# Editing an antibody Fv against a Clostridium DUF3783 protein

The target is a DUF3783 domain-containing protein from Clostridium: MLENDKMILIYGLNEQESNAFKKIASEYNLPKHKIIKNDMGKMTIRDILDGLNLEVFNVDLPEEKIILFNNFTDEQLKYTINLIRETFDFSPILAVITPTSIEWTFENLLEHLIEEREWFKKQKNK

The starting Fv, with its heavy chain (HC) and light chain (LC) each numbered sequentially, is: VH: QVELVQSGAEVKKPGESLKISCKGSGYFFEIYYLGWVRQAPGKGLEWMGIIDPGESYARYSPSFQGQVTISADKSISTAYLQWSSLKASDTAMYYCATFDMIDGAFGYWGQGTLVTVSS VL: DIALTQPASVSGSPGQSITISCTGTSSDVEDYDGFSWYQQHPGKAPKLMIYDDSIRHSGVSNRFSGSKSGNTASLTISGLQAEDEADYYCSSFVYSLGRVVFGGGTKLTVL

A model of the two together, with the target as the first chain:
Amino acid sequence: MLENDKMILIYGLNEQESNAFKKIASEYNLPKHKIIKNDMGKMTIRDILDGLNLEVFNVDLPEEKIILFNNFTDEQLKYTINLIRETFDFSPILAVITPTSIEWTFENLLEHLIEEREWFKKQKNK
Amino acid sequence: QVELVQSGAEVKKPGESLKISCKGSGYFFEIYYLGWVRQAPGKGLEWMGIIDPGESYARYSPSFQGQVTISADKSISTAYLQWSSLKASDTAMYYCATFDMIDGAFGYWGQGTLVTVSS
Amino acid sequence: DIALTQPASVSGSPGQSITISCTGTSSDVEDYDGFSWYQQHPGKAPKLMIYDDSIRHSGVSNRFSGSKSGNTASLTISGLQAEDEADYYCSSFVYSLGRVVFGGGTKLTVL
């Protein structure tokens, strides 16, 4: 278990989707969440979780919807993901933060997660 | 705690089909990758493939592409390794294990399923 | 093609330190996720010890440490104990090729 706060990190949701997430988070008493913006792309996941605003550079990040979970128990993870799937008609990339990925910049993590998804598509087409 | 429980040992003849299973508990089965690893008697570990149980997409080692089928049923938290026609050279211990692509590692392992194929 | 080479065996006395090497032999492949190390006692499933070159898996003694220099990963076991006698496998995930590779294994004997 990482030493950082239990948290949900969200990237790429539009205003309506973000408001819907806020509503279910309040209604179902989900852990706190933070919105990742394009100017956070060079920040590490650790710095984002810790609430640091070290640098403001807009980067050209891919247009993907991502939800990251920090320090969730397996029961909490299952509950929260099922709620997200029941609430939204889009399929975000869902991942947990690990001792490895917490040290990555958001830009690097986002790119890697997209490549994981493409990795399976590449094998399937062969 | 994370636990992977595999089906019991199998004794088969060449040409027979076989499907062995790996049931996960203590974690959310469908959002973590799961892999299969072979170990022939007295030999080392050999990666066979991995599956995303949530999407049912599998990726195979080139050595095993077309030789086995990896599948999952997320409703019962179970992955499968399947042969349509066994060969004597398929005699080995088969492990399932959780896989994390960011860590690049197999975190938790099943107890193994011994498959013996003899004429 | 892609291979990881380990010595077939290593030995050490109780209390000593030993190092097991793992060298990538393929020249054209970048190791995307680094190196991992597994311990396997006779008749048992492998157990993850080290991942991402140097990160200890949960519950693994700090007597075990990992490092990497170039294409060679190293597992170092300090303060050898009888229970460390096992087979040790290195592994790497080569993301660009979509492959997991295991080394051939090293038998550690504690004399």
């Amino acid at each position: 278990m990482l030493e950082n706060d239990k948290m949900i990190l969200i990237y790429g949701l539009n205003e309506q989707e973000s408001n819907a997430f806020k509503k279910i988070a309040s209604e179902y008493n989900l852990p706190k969440h933070k919105i990742i913006k394009n100017d956070m792309g060079k920040m590490t996941i650790r710095d984002i979780l810790d609430g640091l605003n070290l640098e403001v550079f807009n980067v050209d990040l891919p247009e993907e919807k991502i939800i990251l979970f920090n320090n969730f128990t397996d029961e909490q993870l299952k509950y929260t993901i099922n709620l997200i799937r029941e609430t939204f008609d889009f399929s975000p990339i869902l991942a947990v933060i690990t001792p490895t990925s917490i040290e990555w910049t958001f830009e690097n993590l986002l790119e890697h997660l997209i490549e994981e998804r493409e990795w399976f598509k590449k094998q399937k087409n062969k | 705690q994370v636990e992977l429980v595999q089906s019991g040992a199998e004794v088969k003849k060449p040409g027979e089909s076989l499907k062995i299973s790996c049931k996960g508990s203590g974690y959310f089965f469908e959002i973590y990758y799961l892999g299969w690893v072979r170990q022939a008697p007295g030999k080392g570990l050999e990666w066979m493939g991995i599956i995303d149980p949530g999407e049912s997409y599998a990726r195979y080692s080139p050595s095993f592409q077309g030789q086995v089928t990896i599948s999952a049923d997320k409703s019962i938290s179970t992955a499968y390794l399947q042969w349509s026609s066994l060969k004597a050279s398929d005699t080995a211990m088969y492990y399932c294990a959780t896989f994390d692509m960011i860590d690049g590692a197999f975190g938790y392992w099943g107890q193994g399923t011994l498959v013996t194929v003899s004429s | 093609d892609i291979a990881l080479t380990q010595p077939a065996s290593v030995s050490g006395s109780p209390g000593q330190s030993i190092t097991i090497s793992c060298t990538g032999t393929s020249s054209d492949v970048e190791d995307y996720d680094g190196f991992s190390w597994y311990q396997q006692h006779p008749g048992k499933a492998p157990k993850l010890m080290i991942y991402d070159d140097s990160i200890r898996h949960s519950g693994v003694s700090n007597r075990f440490s990992g490092s990497k220099s170039g294409n060679t990963a190293s597992l170092t076991i300090s303060g050898l104990q009888a229970e460390d006698e096992a087979d040790y496998y290195c592994s790497s995930f080569v993301y660009s090729l979509g492959r997991v590779v295991f080394g051939g294994g090293t038998k550690l004997t504690v004399l």

All structures and outcomes described here are computed predictions, and none comes from an experiment.

## Tyrosines in CDR-L1, CDR-H1 and CDR-L3

Round 1 puts aspartate in place of LC Tyr32, in CDR-L1. The starting design has no reliable placement on the target, so the tyrosine's contacts are unknown. The edit is predicted to be harmless but no help, and the start remains the current lead. The variant's placement is just as uncertain, leaving no contacts to interpret.

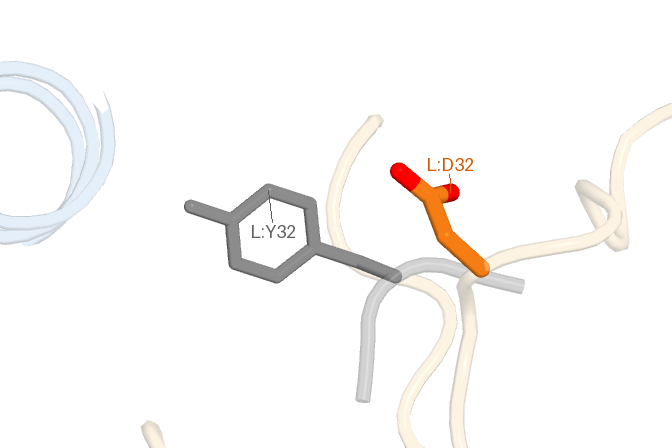
Aspartate (new, orange) in place of LC Tyr32 (old, gray), with the old binder laid onto the new pose and no target residue (blue in other close-ups) near enough to draw. Only one of the repeated predictions is pictured each time, with dashes for its possible hydrogen bonds; only those that persist from model to model count as bonds in the text.

Round 2 tries methionine in place of HC Tyr33, a CDR-H1 residue whose partners are likewise unknown at this stage. The variant underperforms the current lead in silico and is dropped. It also lacks a dependable pose, so contacts cannot explain the result.

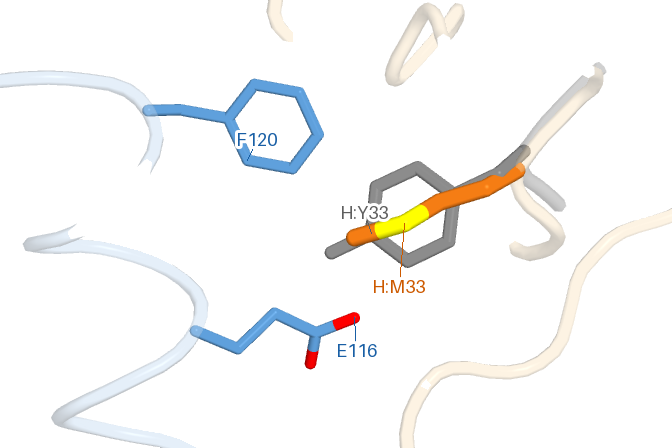
Methionine in place of HC Tyr33, with target Glu116 and Phe120.

Round 3 puts phenylalanine in place of LC Tyr95, in CDR-L3, again with no trustworthy contacts for the old residue. The result is a large predicted gain, and the variant becomes the current lead. The Fv now has a well-defined pose, with LC Phe95 lying against His112, Glu115 and Glu116 on a target helix. Since the edit removes only a hydroxyl, the likely explanation is that this surface suits an aromatic ring but accommodates a polar tip poorly.

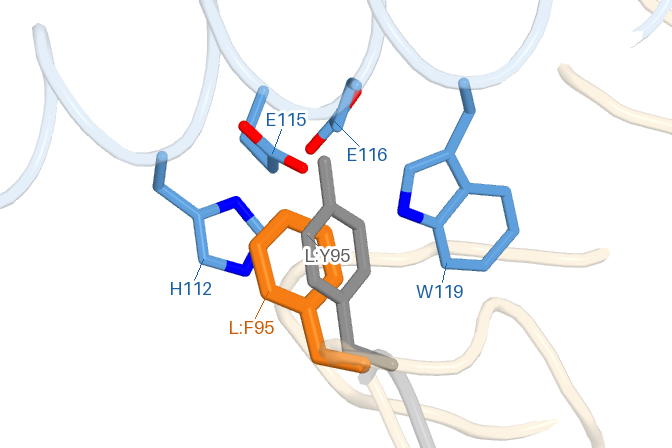
Phenylalanine in place of LC Tyr95, with target His112, Glu115, Glu116 and Trp119.

## Heavy-chain contacts with target Glu116 and Thr100

Round 4 tests leucine in place of HC Tyr33. In the current lead, this tyrosine hydrogen-bonds to target Glu116 and rests against target Phe120. The variant is predicted to bind far worse and is set aside. Leucine still meets target Phe120, and HC Ile31 picks up target Leu94, but the contact with the glutamate is gone. A shorter aliphatic side chain probably cannot span both helix residues, and it has no hydroxyl to offer.

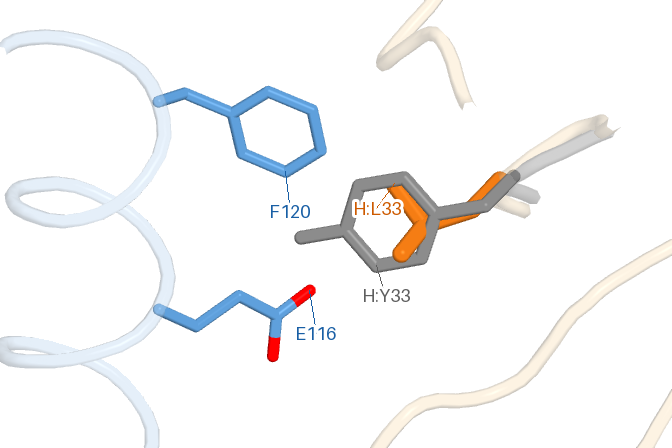
Leucine in place of HC Tyr33, with target Glu116 and Phe120.

Round 5 introduces tyrosine in place of HC Asp103, a CDR-H3 residue that hydrogen-bonds to target Thr100. The edit is predicted to weaken binding greatly, so aspartate stays. The variant can no longer be placed reliably on the target. Plausibly, a bulky ring does not fit where a compact carboxylate accepts a hydrogen bond.

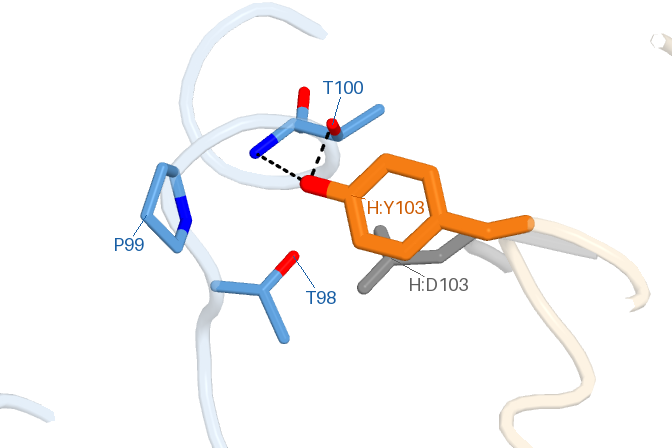
Tyrosine in place of HC Asp103, with target Thr98, Pro99 and Thr100.

Round 6 puts phenylalanine in place of HC Tyr33, the partner of target Glu116 and Phe120. This is a predicted loss, and the current lead stands. The ring touches both target residues, and HC Ile102 gains contact with target His112, but the hydrogen bond disappears. Set beside the larger loss with leucine, this suggests that the ring and the hydroxyl each contribute. The same hydroxyl removal helps at LC position 95, so its value depends on the surroundings.

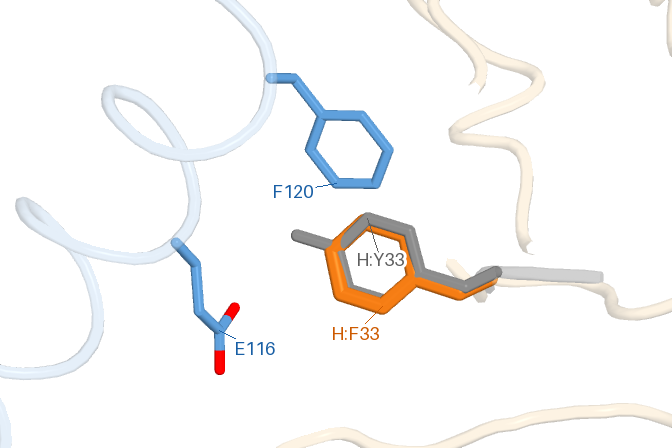
Phenylalanine in place of HC Tyr33, with target Glu116 and Phe120.

## CDR-L3 along the target helix

Round 7 tries asparagine in place of LC Phe95, which lies against target His112, Glu115 and Glu116. The variant underperforms by a wide margin in silico and is discarded. Its pose becomes uncertain, consistent with a small polar amide being unable to replace the ring's broad packing surface.

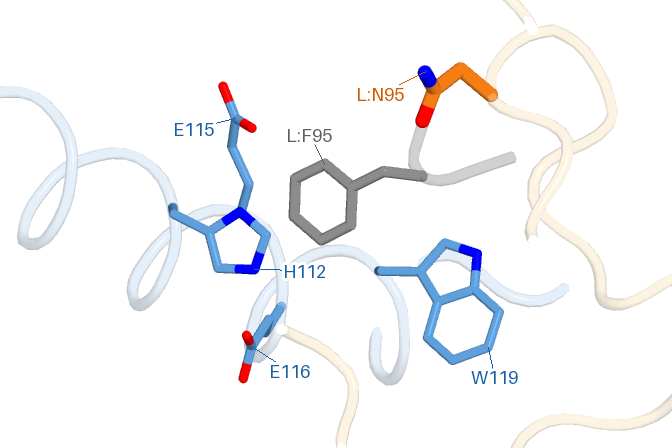
Asparagine in place of LC Phe95, with target His112, Glu115, Glu116 and Trp119.

Round 8 puts lysine in place of LC Phe95, facing the same histidine and glutamates. The edit is predicted to be harmful, and phenylalanine is kept. Lysine only grazes target Glu115, although the backbone of LC Gly98 gains a hydrogen bond to target Trp119. A positive charge looks attractive beside glutamates, but here it apparently cannot make up for the lost packing.

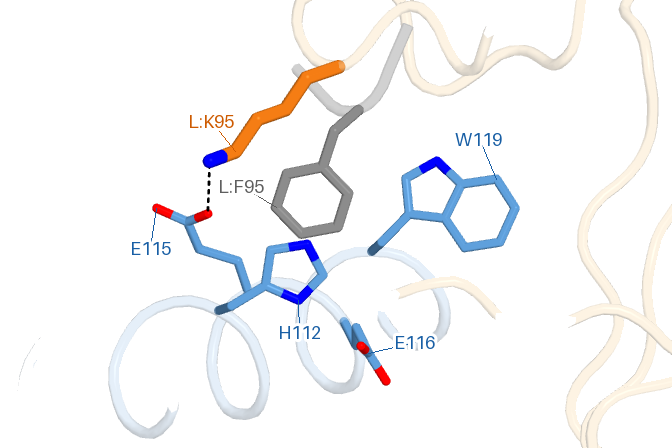
Lysine in place of LC Phe95, with target His112, Glu115, Glu116 and Trp119.

Round 9 tests serine in place of LC Arg99, which just brushes target Trp119. Predicted binding is essentially unchanged, and the current lead keeps its arginine. Serine makes the same marginal contact, suggesting that neither length nor charge matters much here.

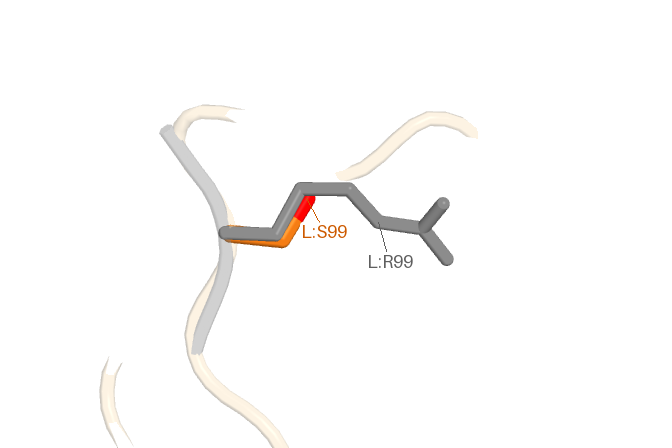
Serine in place of LC Arg99, with no target residue near enough to draw.

## The second and third CDRs of both chains

Round 10 puts tryptophan in place of HC Arg59, a CDR-H2 residue that runs along target Trp119, Phe120 and Gln123. The variant is predicted to bind worse and is not kept. Tryptophan retains the aromatic partners but misses target Gln123, and HC Ile50 loses target Phe120.

Elsewhere, HC Asp103 gains a hydrogen bond to target Thr98, LC Ile55 meets target Pro99, and HC Lys74 is no longer near the like charge of target Arg85. These changes seem not to offset the loss of arginine's flexible reach beyond the helix.

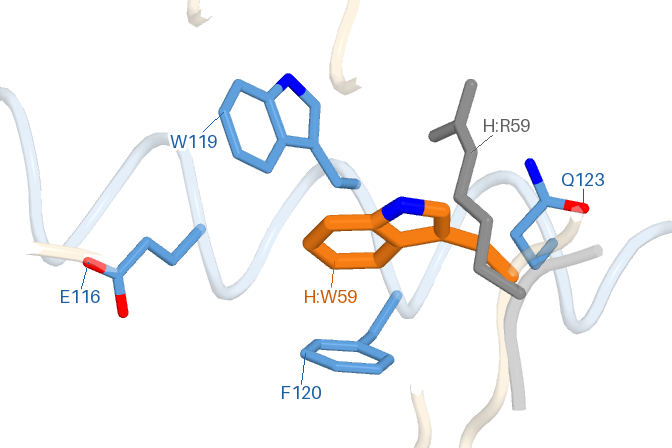
Tryptophan in place of HC Arg59, with target Glu116, Trp119, Phe120 and Gln123.

Round 11 combines valine in place of HC Ile102 with phenylalanine in place of LC Val94. The isoleucine, in CDR-H3, sits against target Thr100, Ser101 and Trp104, while LC Val94, in CDR-L3, has no consistent target contact. The pair is predicted to strengthen binding greatly, and both edits enter the current lead.

HC Val102 keeps the same partners, and LC Phe94 makes no lasting contact either. However, HC Asp103 now rests against target Thr98 and hydrogen-bonds to it, HC Gln65 reaches target Gln123, and HC Lys74 is no longer close to target Arg85. The Fv may be settling into a better fit, but neither edit is tested alone, so neither can take the credit.

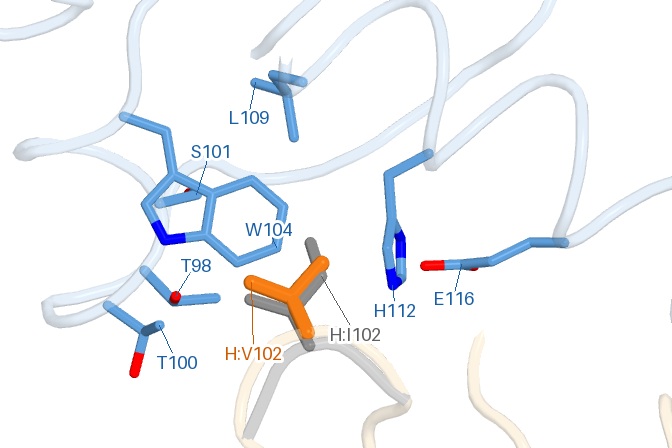
Valine in place of HC Ile102, with target Thr98, Thr100, Ser101, Trp104, Leu109, His112 and Glu116.

Round 12 tries tyrosine in place of LC Ile55, a CDR-L2 residue touching Pro99 in a target loop. The variant underperforms in silico, so isoleucine remains. Tyrosine touches the same proline and adds no new partner. The contacts do not explain the loss.

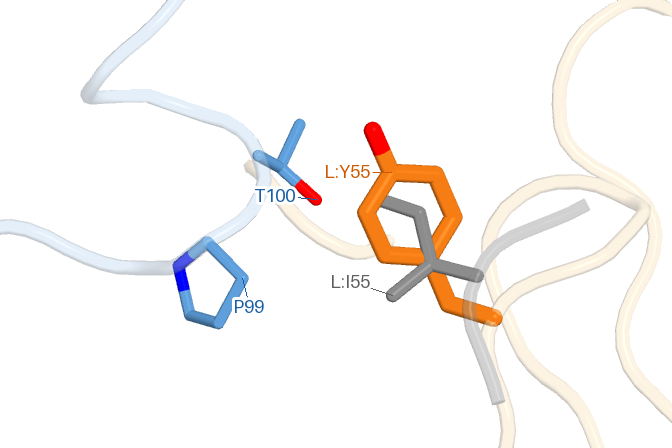
Tyrosine in place of LC Ile55, with target Pro99 and Thr100.

Round 13 puts leucine in place of HC Asp100, a CDR-H3 residue in only glancing contact with target Thr98. The edit is predicted to be helpful and joins the current lead.

Leucine itself merely skims target Val96 and Thr98, and most of the change is in CDR-H1. HC Tyr27 gains target Asp74, HC Phe28 gains target Arg85, and HC Ile31 trades target Ile81 for Leu94. Meanwhile, HC Tyr32 loses target Val96, and HC Val102 loses target Thr100. Removing a charge with no clear partner beside the target's nonpolar strand may let the neighboring loops sit more favorably.

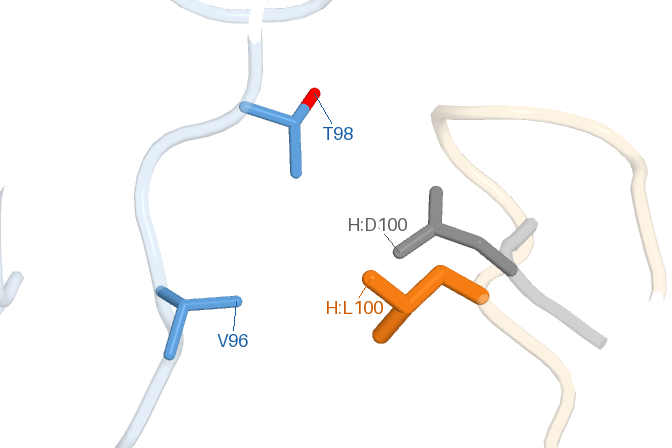
Leucine in place of HC Asp100, with target Val96 and Thr98.

Round 14 tests tryptophan in place of HC Arg59 in this changed setting. The arginine now hydrogen-bonds to the backbone of target Trp119 and Lys122, and lies against those residues as well as Phe120 and Gln123. The outcome is a large predicted loss, and arginine stays.

Tryptophan keeps only target Trp119. HC Tyr60 and Gln65 lose their hold on target Gln123, and HC Ile50 again loses target Phe120. A new salt bridge from HC Glu55 to target Lys124 does not compensate, nor does packing of HC Tyr57 with target Gln123 or HC Phe28 with target Leu77. The edit probably costs more than in round 10 because the arginine now has hydrogen bonds to lose.

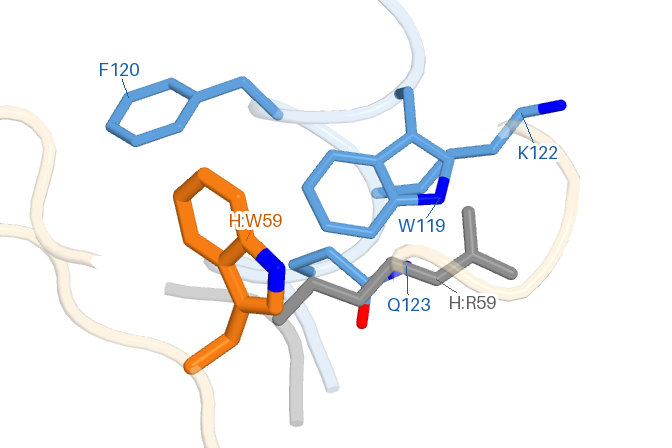
Tryptophan in place of HC Arg59, with target Trp119, Phe120, Lys122 and Gln123.

## The surface around target Trp104 and Trp119

Round 15 introduces histidine in place of HC Val102, which nestles against target Ser101 and Trp104. The variant is predicted to bind much worse and is dropped. Histidine keeps both contacts and adds a hydrogen bond to target Glu116, but HC Ile31 loses target Ala95 and LC Ile55 loses target Thr100. The larger, more polar ring may shift the surrounding interface at a cost that the new bond cannot repay.

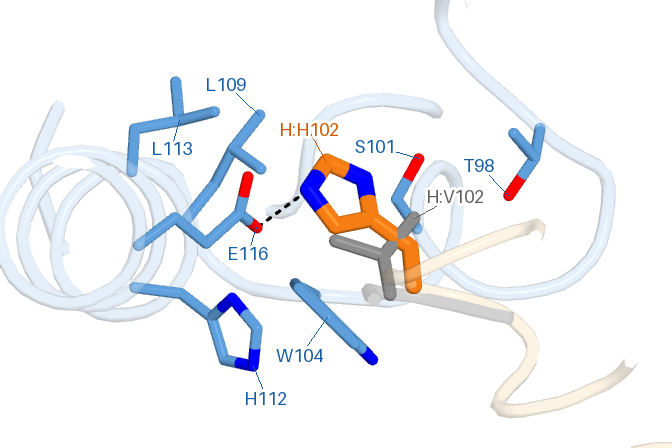
Histidine in place of HC Val102, with target Thr98, Ser101, Trp104, Leu109, His112, Leu113 and Glu116.

Round 16 pairs tyrosine in place of HC Met101 with leucine in place of LC Phe93. The methionine, in CDR-H3, contacts target Glu116, Trp119 and Phe120, and the phenylalanine, in CDR-L3, also meets target Trp119. Together the edits are predicted to be very harmful, and neither is kept.

HC Tyr101 holds target Glu116 and Trp119 but misses Phe120, while LC Leu93 has no stable target contact. In CDR-H1, contacts with target Asp74, Arg85 and Ala95 vanish, although HC Phe28 gains target Leu77. Poorer packing around the helix's aromatic residues is a likely cause, but the effects of the two edits cannot be separated.

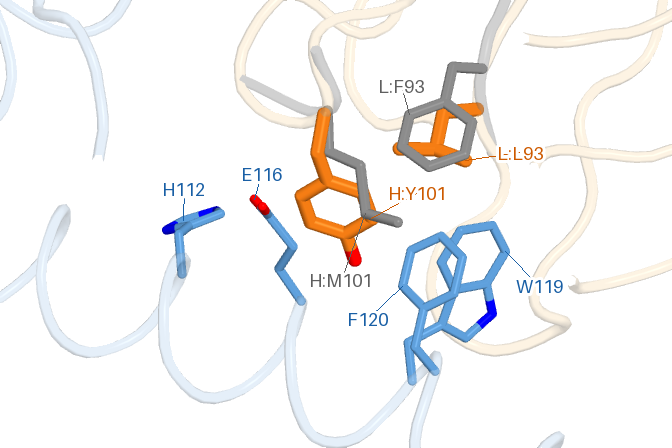
Tyrosine in place of HC Met101 and leucine in place of LC Phe93, with target His112, Glu116, Trp119 and Phe120.

## The whole interface

The best design is the lead from round 13, which far outperforms the start in silico and has a confidently predicted interface. It carries phenylalanine in place of both LC Val94 and LC Tyr95, leucine in place of HC Asp100, and valine in place of HC Ile102.

Its sequence is: VH: QVELVQSGAEVKKPGESLKISCKGSGYFFEIYYLGWVRQAPGKGLEWMGIIDPGESYARYSPSFQGQVTISADKSISTAYLQWSSLKASDTAMYYCATFLMVDGAFGYWGQGTLVTVSS VL: DIALTQPASVSGSPGQSITISCTGTSSDVEDYDGFSWYQQHPGKAPKLMIYDDSIRHSGVSNRFSGSKSGNTASLTISGLQAEDEADYYCSSFFFSLGRVVFGGGTKLTVL

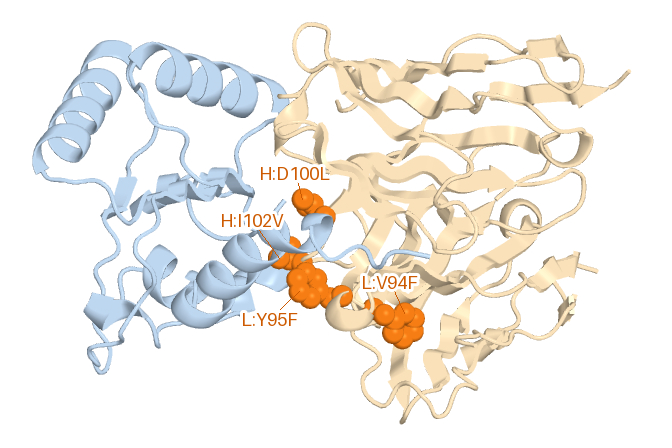
The final complex, with the target in pale blue, the binder in pale orange and the side chains that differ from the start as orange spheres.

Along the target helix from His112 to Phe120, the predictions favor nonpolar packing supported by well-placed hydrogen bonds. That means phenylalanine at LC 95 and tyrosine at HC 33, where it bonds to target Glu116. HC Met101 and LC Phe93 cover target Trp119, though they are tested only together. Where the helix gives way to a loop, arginine at HC 59 is favored, probably for its reach to the target backbone.

From target Thr98 to Trp104, the predictions favor compact side chains: aspartate at HC 103 for the threonines, isoleucine at LC 55, and valine at HC 102, whose advantage over isoleucine is seen only together with LC Phe94. Leucine is preferred to aspartate at HC 100, while CDR-H1 extends the interface across target Asp74 to Arg85 and the nearby strand.

The predictions argue against polar or charged groups at LC 95, against losing the ring or hydroxyl at HC 33, and against the aromatic replacements tried at HC 59, 102 and 103 and LC 55. They tend to favor preserving an existing fit over adding a hydrogen bond or salt bridge that disturbs it.